A tyrosine partway along a helix, with a lysine beside it and an isoleucine and two methionines on the following turns, was the most distinctive residue of the site. It belonged to a STAS domain-containing protein from Christiangramia, the target for an 85-residue minibinder.

Target sequence: MSLNIYENEGVFELHGKVSSYNAEQVKKYFEIMLKMKSRVIINLTLLDNMDVSGVYAFYELLLHATAEGKYLTFKGANNPSLQVAFLNSGCNLFEFNYFQLSA

Starting binder: NEEEEEEERRRRRRSFTIPDNLNLPIIIIAVLEQYYYQNANDDDDDVVKEIKKKAIEVAMDEIKDSPPEAKATIKKAIEELLSAR

The predicted pose of the binder on its target:
Amino acid sequence: MSLNIYENEGVFELHGKVSSYNAEQVKKYFEIMLKMKSRVIINLTLLDNMDVSGVYAFYELLLHATAEGKYLTFKGANNPSLQVAFLNSGCNLFEFNYFQLSA
Amino acid sequence: NEEEEEEERRRRRRSFTIPDNLNLPIIIIAVLEQYYYQNANDDDDDVVKEIKKKAIEVAMDEIKDSPPEAKATIKKAIEELLSAR
């Protein structure tokens, strides 16, 4: 199953699966996008599946955005397909949304 | 319903499918298309010029260490994308 990125008014909706096969490409896509935009919103509401590789790729992307003075925000906290990946990785991406908003 | 399927295909023309193998030229071109399309709707020619300038700067920086053939491919694609307006 491939991964598709749909843009909708500045929000990037991810559909399909994020796995070890495409996680680096997804990270690179958004790294380059962040060079041109100061704020990127990644919407995971409709993502079918994500594994540990995907969580780490997004976490590294978040660290990159922070180091560059950019804002990266995730949507889709209610998506149940992400819970196993967050447990297995020890990292919940949506906790970092709260941190950025409070700073 | 074939009309609904046709509408879905037209909407998907603004989507990008991430390849299974890393292909830096494809990724760069996809990012530039998304960025340019999102921002080049402005009627102000000076704003459009700045959008093009920024896109070129980012693309050239990303490929600065790439082999010459990859640089040429990406440069040609950028010129085609930006000349569309």

All structures and outcomes were computed rather than measured, with the effect of each mutation inferred from a model's assessment of the predicted interface. Each mutant was built on the best design so far, the reference, and compared with it. The starting binder could not be placed on the target with confidence, so its contacts were unknown.

The first mutant, L22→Q/L32→M/E62→Y, changed a loop, helix 2 and helix 3 of the binder together. In the prediction, these mutations made the binder less sticky toward the target. Its placement remained uncertain, and the loss could not be assigned to any one of the three.

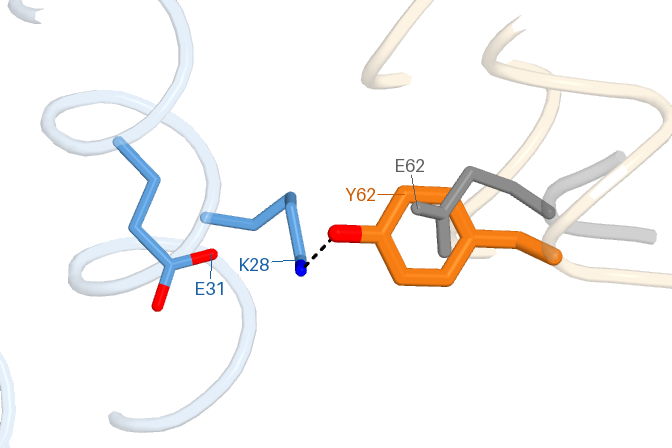
Binder E62→Y near target K28 and E31, with the old binder laid onto the new pose, the old side chain gray, the new one orange and target residues blue. Here and below, any dashes link polar atoms that lie close in one sampled model; the text counts only contacts that most of the models share.

K54→L exchanged a lysine in binder helix 3, with no known partner, for a branched hydrophobic residue. This mutant was expected to bind less avidly than the reference. No dependable pose emerged to show why.

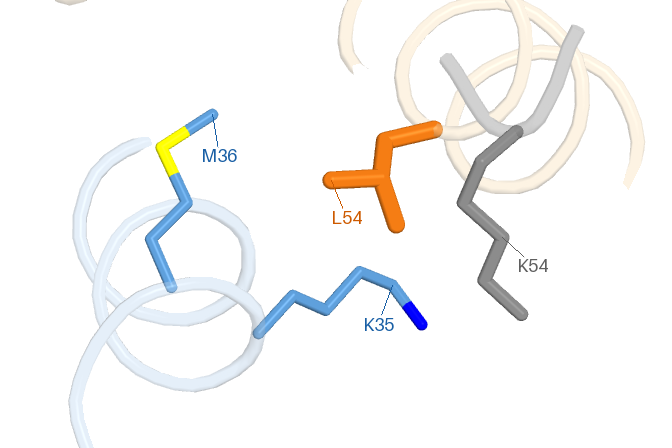
Binder K54→L beside target K35 and M36, with the old binder superposed on the new pose.

E62→K reversed a charge farther along the same binder helix. In the model, it appeared to leave the design worse at binding. The glutamate may have suited a target helix rich in lysines, although there were no trustworthy contacts to confirm this.

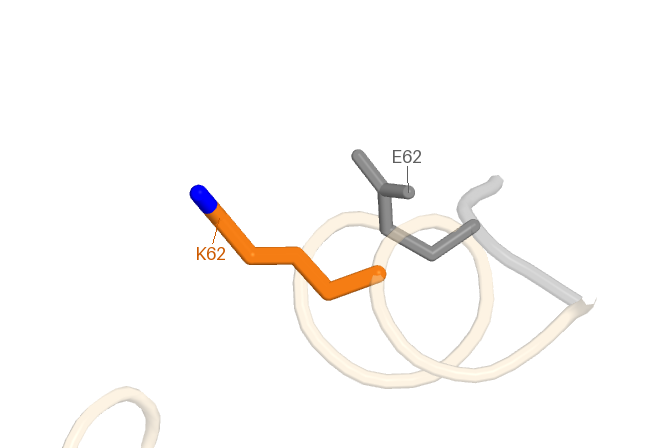
Binder E62→K, with the old binder laid onto the new pose and no target residue near enough to draw.

Q34→Y put an aromatic ring in place of a flexible amide in binder helix 2. The binder came out less sticky in the calculation. With the complex still poorly defined, the cause stayed open.

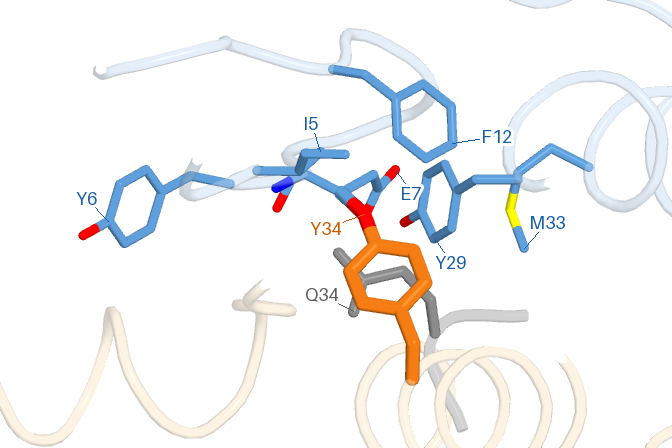
Binder Q34→Y with target I5, Y6, E7, F12, Y29 and M33.

I27→V shortened a hydrophobic side chain in binder helix 2 by one carbon. The mutant was predicted to bind less avidly than the reference. It had no reliable pose either, so I could only guess that the position benefited from bulk.

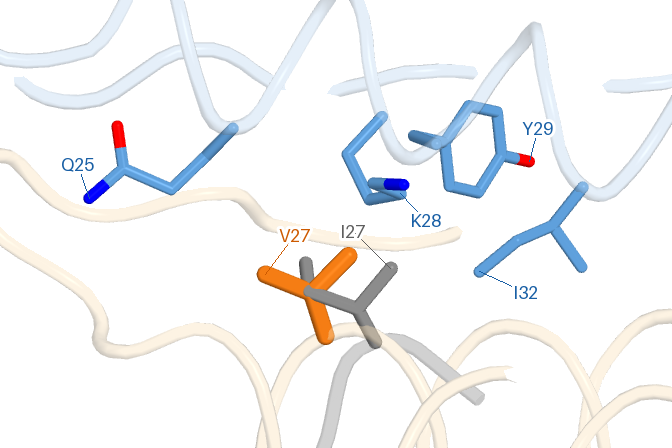
Binder I27→V with target Q25, K28, Y29 and I32.

K54→D returned to the lysine in binder helix 3 and substituted a short acid. This appeared to make the modelled binder worse at binding. Aspartate is a poor helix former, but leucine, a good one, had also lost ground here, and neither mutant offered contacts that explained its result.

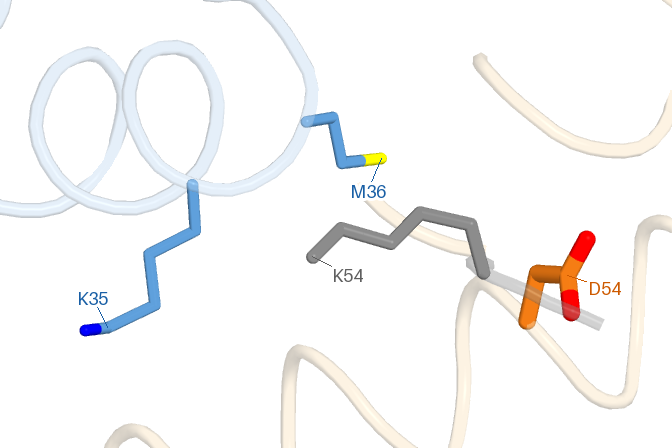
Binder K54→D beside target K35 and M36.

R12→M removed one charge from the run of arginines in binder helix 1. The computed binder was no more or less sticky than before. Its position on the target stayed unresolved, and the starting design remained the reference.

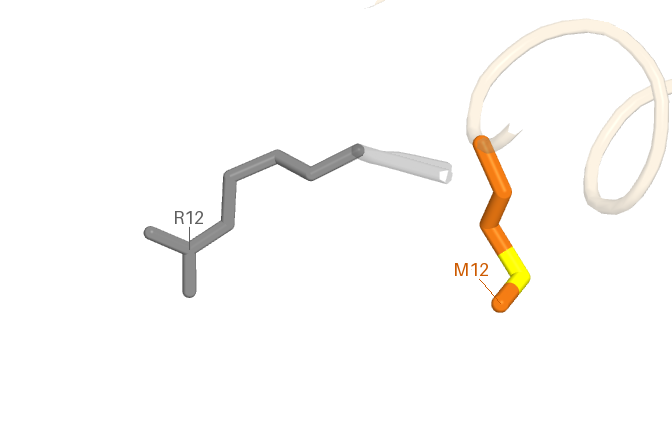
Binder R12→M, with the old binder superposed on the new pose and no target residue within drawing range.

R14→D/F16→Y reversed a charge and added a ring hydroxyl in the binder loop after helix 1. The pair was expected to bind less avidly than the reference. Without a credible pose or either single mutant, the two effects could not be separated.

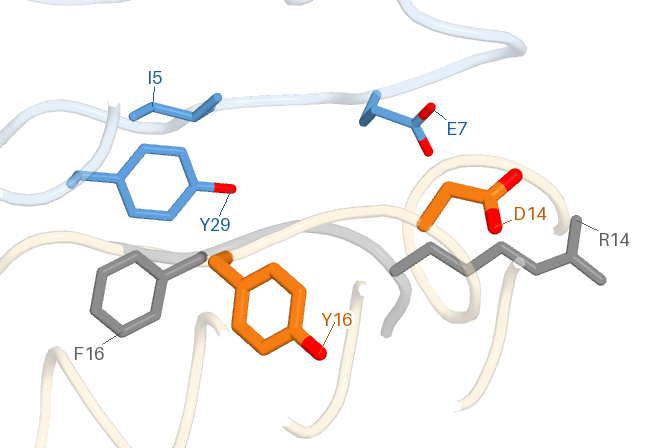
Binder R14→D/F16→Y with target I5, E7 and Y29.

A55→I enlarged an alanine in binder helix 3 that had no assignable contacts. In the model, the design appeared better at binding, and it became the reference. The complex now had a well-defined pose, in which binder I55 only grazed target M36. So slight a contact hardly explained the gain. The larger side chain may instead have firmed up the packing of the binder's own helices, helping them present a consistent face to the target.

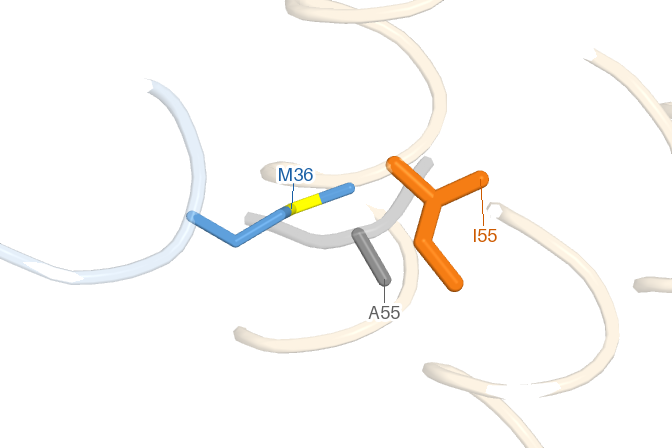
Binder A55→I beside target M36.

With I55 carried forward, I28→Y replaced an isoleucine in binder helix 2 that rested against target K28 and I32. The mutation rendered the binder far less sticky in the prediction. The defined pose was lost as well. A compact aliphatic group suits the hydrocarbon stem of a lysine and a neighbouring isoleucine, and the long, hydroxyl-tipped ring probably could not fit the same space.

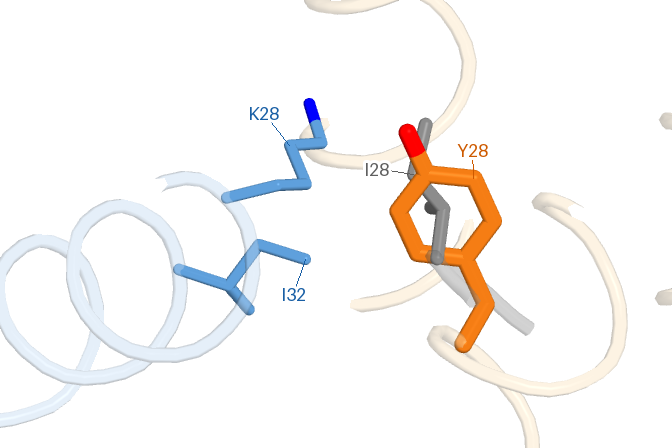
Binder I28→Y with target K28 and I32.

R14→K altered a binder loop arginine that lay against target E7, forming both a salt bridge and a main-chain hydrogen bond with it, while sitting near the like charge of target K37. The mutant was predicted to bind about as well as the reference and was not kept. Lysine preserved the main-chain bond and the packing on E7, but the salt bridge disappeared, as did the contact of binder L32 with target M36. The salt bridge therefore seemed to be worth little, perhaps because the nearby positive charge offset it.

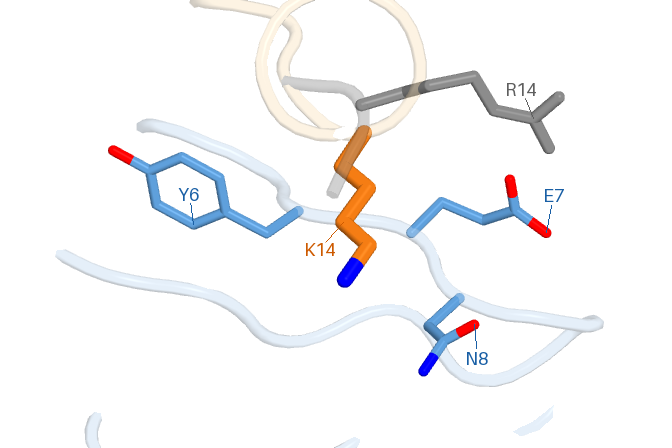
Binder R14→K with target Y6, E7 and N8.

F16→L/Y35→G/E62→A touched three parts of the interface. Binder F16 had paired its backbone with target I5 and leaned on Y29, binder Y35 had covered target M36, and binder E62 had formed salt bridges with target K28 and K35 while lying against I32. In the model, the combination left the binder far worse at binding. No reliable pose survived. Stripping away aromatic packing and charge pairing while putting glycine into a helix offered several plausible causes, none of them isolated.

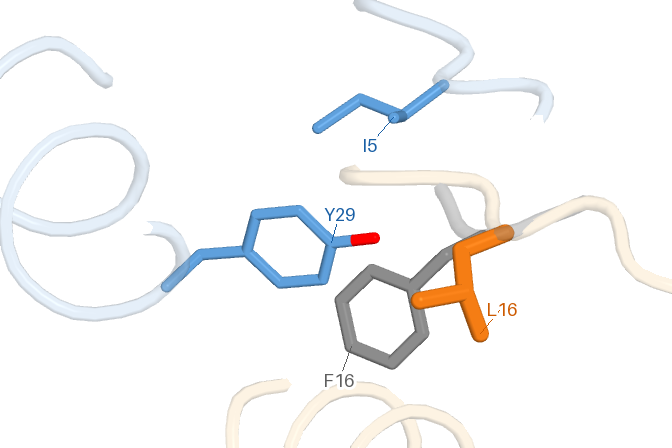
Binder F16→L with target I5 and Y29.

S15→P/I74→V changed a binder loop serine that touched target Y6 and a helix 4 isoleucine with no persistent target contact. The pair made the binder stickier in the calculation, and both mutations entered the reference. Binder P15 lay against target N4 as well as Y6, although the main-chain bond from binder R14 to target E7 was lost, along with the contact of binder V58 with target M36. Proline restricts the backbone and may have held the loop in a shape suited to the target strand, but a contribution from V74 could not be excluded.

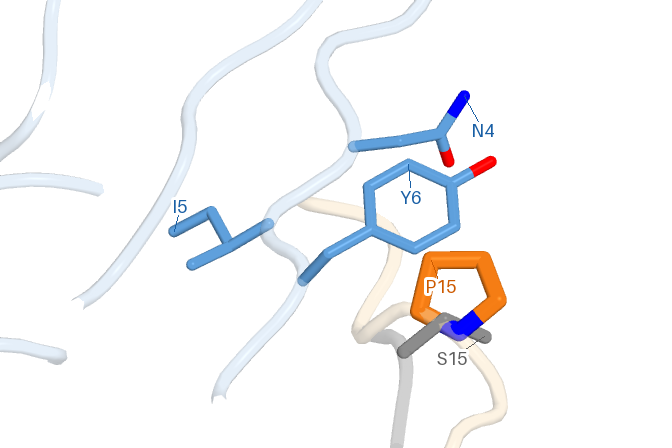
Binder S15→P alongside target N4, I5 and Y6.

I27→F put an aromatic ring in binder helix 2, where the isoleucine had met target Q25 and K28. This mutant was predicted to bind far more avidly than the reference and took its place. Binder F27 kept those partners and also reached target Y29. Elsewhere, binder K54 and V58 settled against target M36, and the backbone hydrogen bond to target Q25 passed from binder N21 to P19. The ring probably filled space along the target helix that isoleucine had left empty, seating the whole binder better. That reading also fitted the earlier loss with the smaller valine.

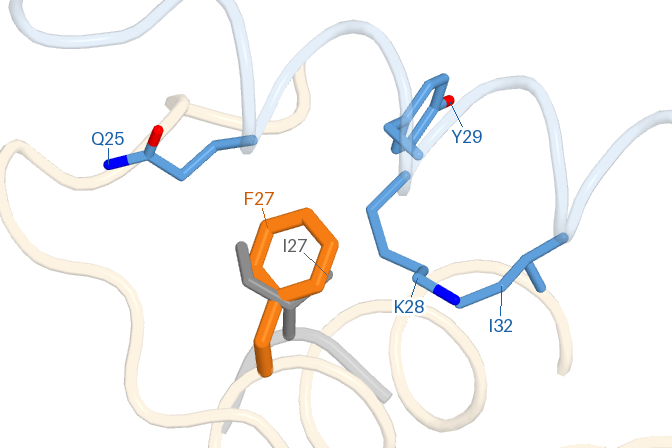
Binder I27→F with target Q25, K28, Y29 and I32.

R12→T/V31→I changed a binder arginine that just brushed target Y6 and a helix 2 valine nestled against target Y29 and I32. The modelled design appeared no better or worse at binding, so the reference stood. Binder T12 made no lasting contact, its neighbour R13 came to rest on target Y6, and binder I31 kept the valine's partners. The extra carbon apparently found nothing new to touch, and position 12 again seemed tolerant.

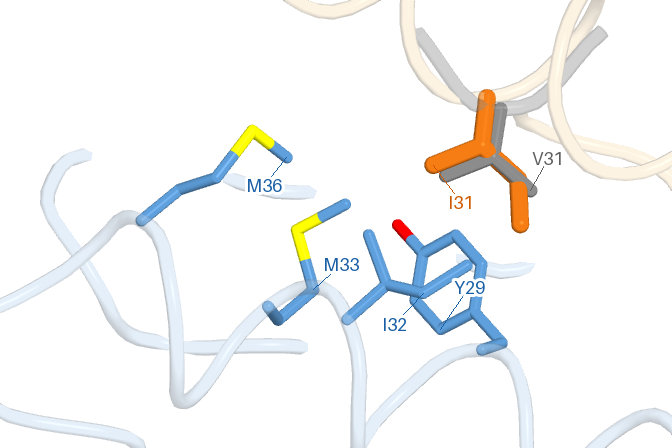
Binder V31→I with target Y29, I32, M33 and M36.

L22→F enlarged a binder loop leucine that lay against target E24 and Q25. In the prediction it left the binder about as sticky as before, and it was not carried forward. The ring extended to target K28 while retaining the old partners, but binder P19 stopped packing against target Q25. The gain and loss may have cancelled, and these polar neighbours probably offered a ring less than target Y29 had offered binder F27.

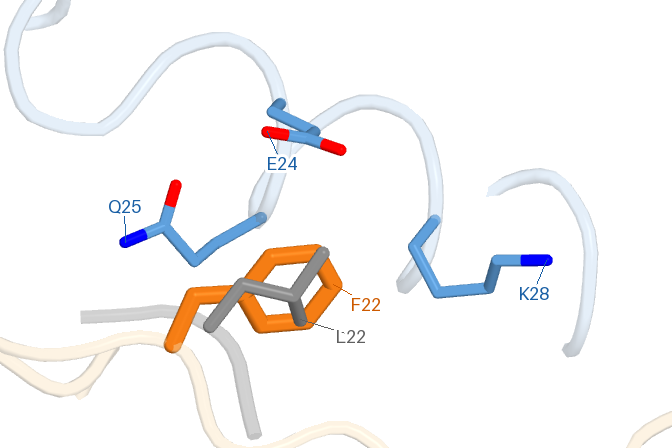
Binder L22→F with target E24, Q25 and K28.

Y35→Q/A70→D/A77→T replaced the binder helix 2 tyrosine, which by then rested on target M33 and M36, and two helix 4 alanines that had no regular contact with the target. The mutant was expected to bind more avidly than the reference, and all three mutations were kept. Binder Q35 still lay against both methionines and added hydrogen bonds to target E7 and K37. Glutamine plausibly suited this border, with its stem on the hydrophobic patch and its amide toward the charged rim. It was never tried alone, however, so the helix 4 mutations may have helped indirectly.

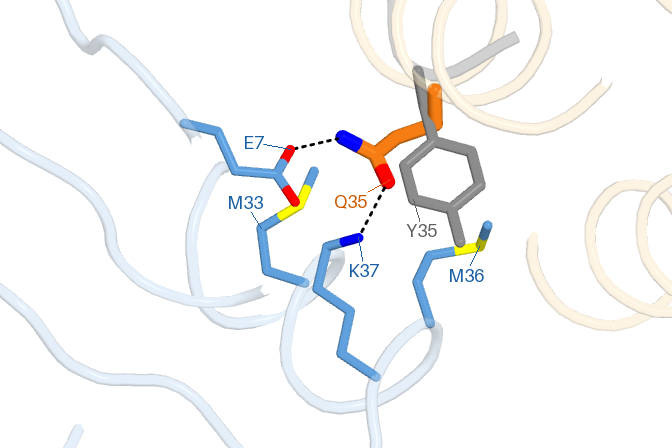
Binder Y35→Q with target E7, M33, M36 and K37.

K54→L was then tried in this background, where the binder lysine hydrogen-bonded to the backbone of target K35 and lay along M36. In the model, the design appeared neither better nor worse at binding, and the lysine stayed. Leucine retained the M36 contact and gave up the hydrogen bond, which suggested that packing sufficed here. The same mutation had hurt the starting design, so its effect evidently depended on the rest of the binder.

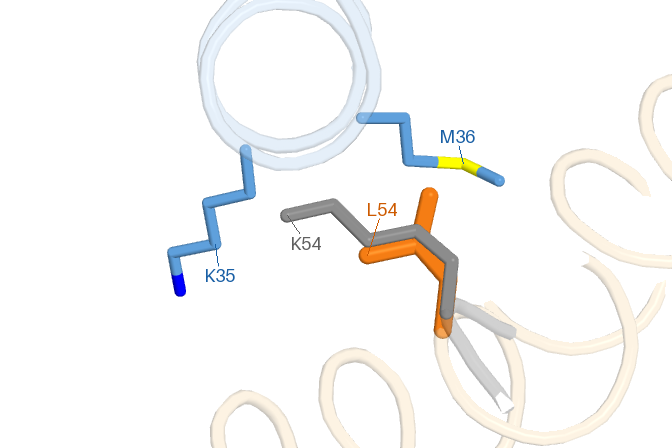
Binder K54→L with target K35 and M36.

The best design overall thus carried S15→P/I27→F/Y35→Q/A55→I/A70→D/I74→V/A77→T. It was predicted to bind far better than the starting binder, through a confidently modelled interface.

Final binder: NEEEEEEERRRRRRPFTIPDNLNLPIFIIAVLEQQYYQNANDDDDDVVKEIKKKIIEVAMDEIKDSPPEDKATVKKTIEELLSAR

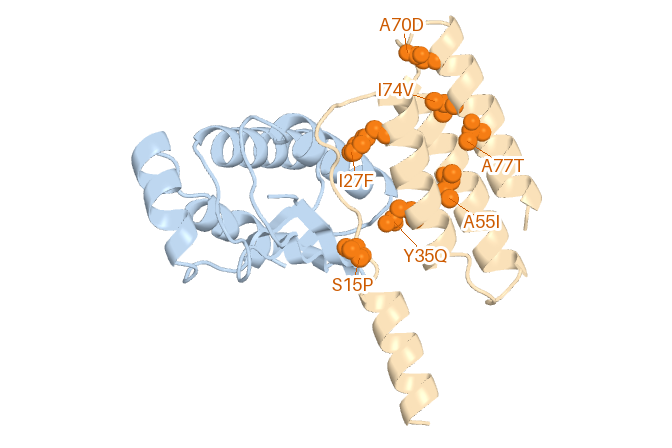
The whole final complex, with the target pale blue, the binder pale orange and the side chains that differ from the start shown as orange spheres.

The predictions favored a binder that engaged both the target's N-terminal strand and the helix beside it. Along the strand, binder F16 and I18 made main-chain hydrogen bonds to target I5 and L3, respectively, and both hydrophobic residues met target Y29. Binder P15 covered target N4 and Y6, binder T17 hydrogen-bonded to N4, and the backbone of binder P19 and D20 tied the loop to target Q25.

On the target helix, the model preferred hydrophobic side chains over Y29, I32, M33 and M36. The clearest preference was for phenylalanine at binder position 27, supported by valine or isoleucine at 31 and by aliphatic residues at 32 and 58. Isoleucine was favored over alanine at binder 55, despite scarcely reaching the target. Polar partners lined the rim, with binder Q35 reaching target E7 and K37, binder D61 pairing with target K35, and binder E62 bridging target K28 and K35.

Changes tried at binder 12, lysine at 14 and extra bulk at 22 or 31 brought no predicted benefit. What the predictions disfavored in the binder was a smaller residue at 27, tyrosine at 28 or 34, aspartate at 54, a positive charge at 62, and trimming back the side chains at 16, 35 and 62 together.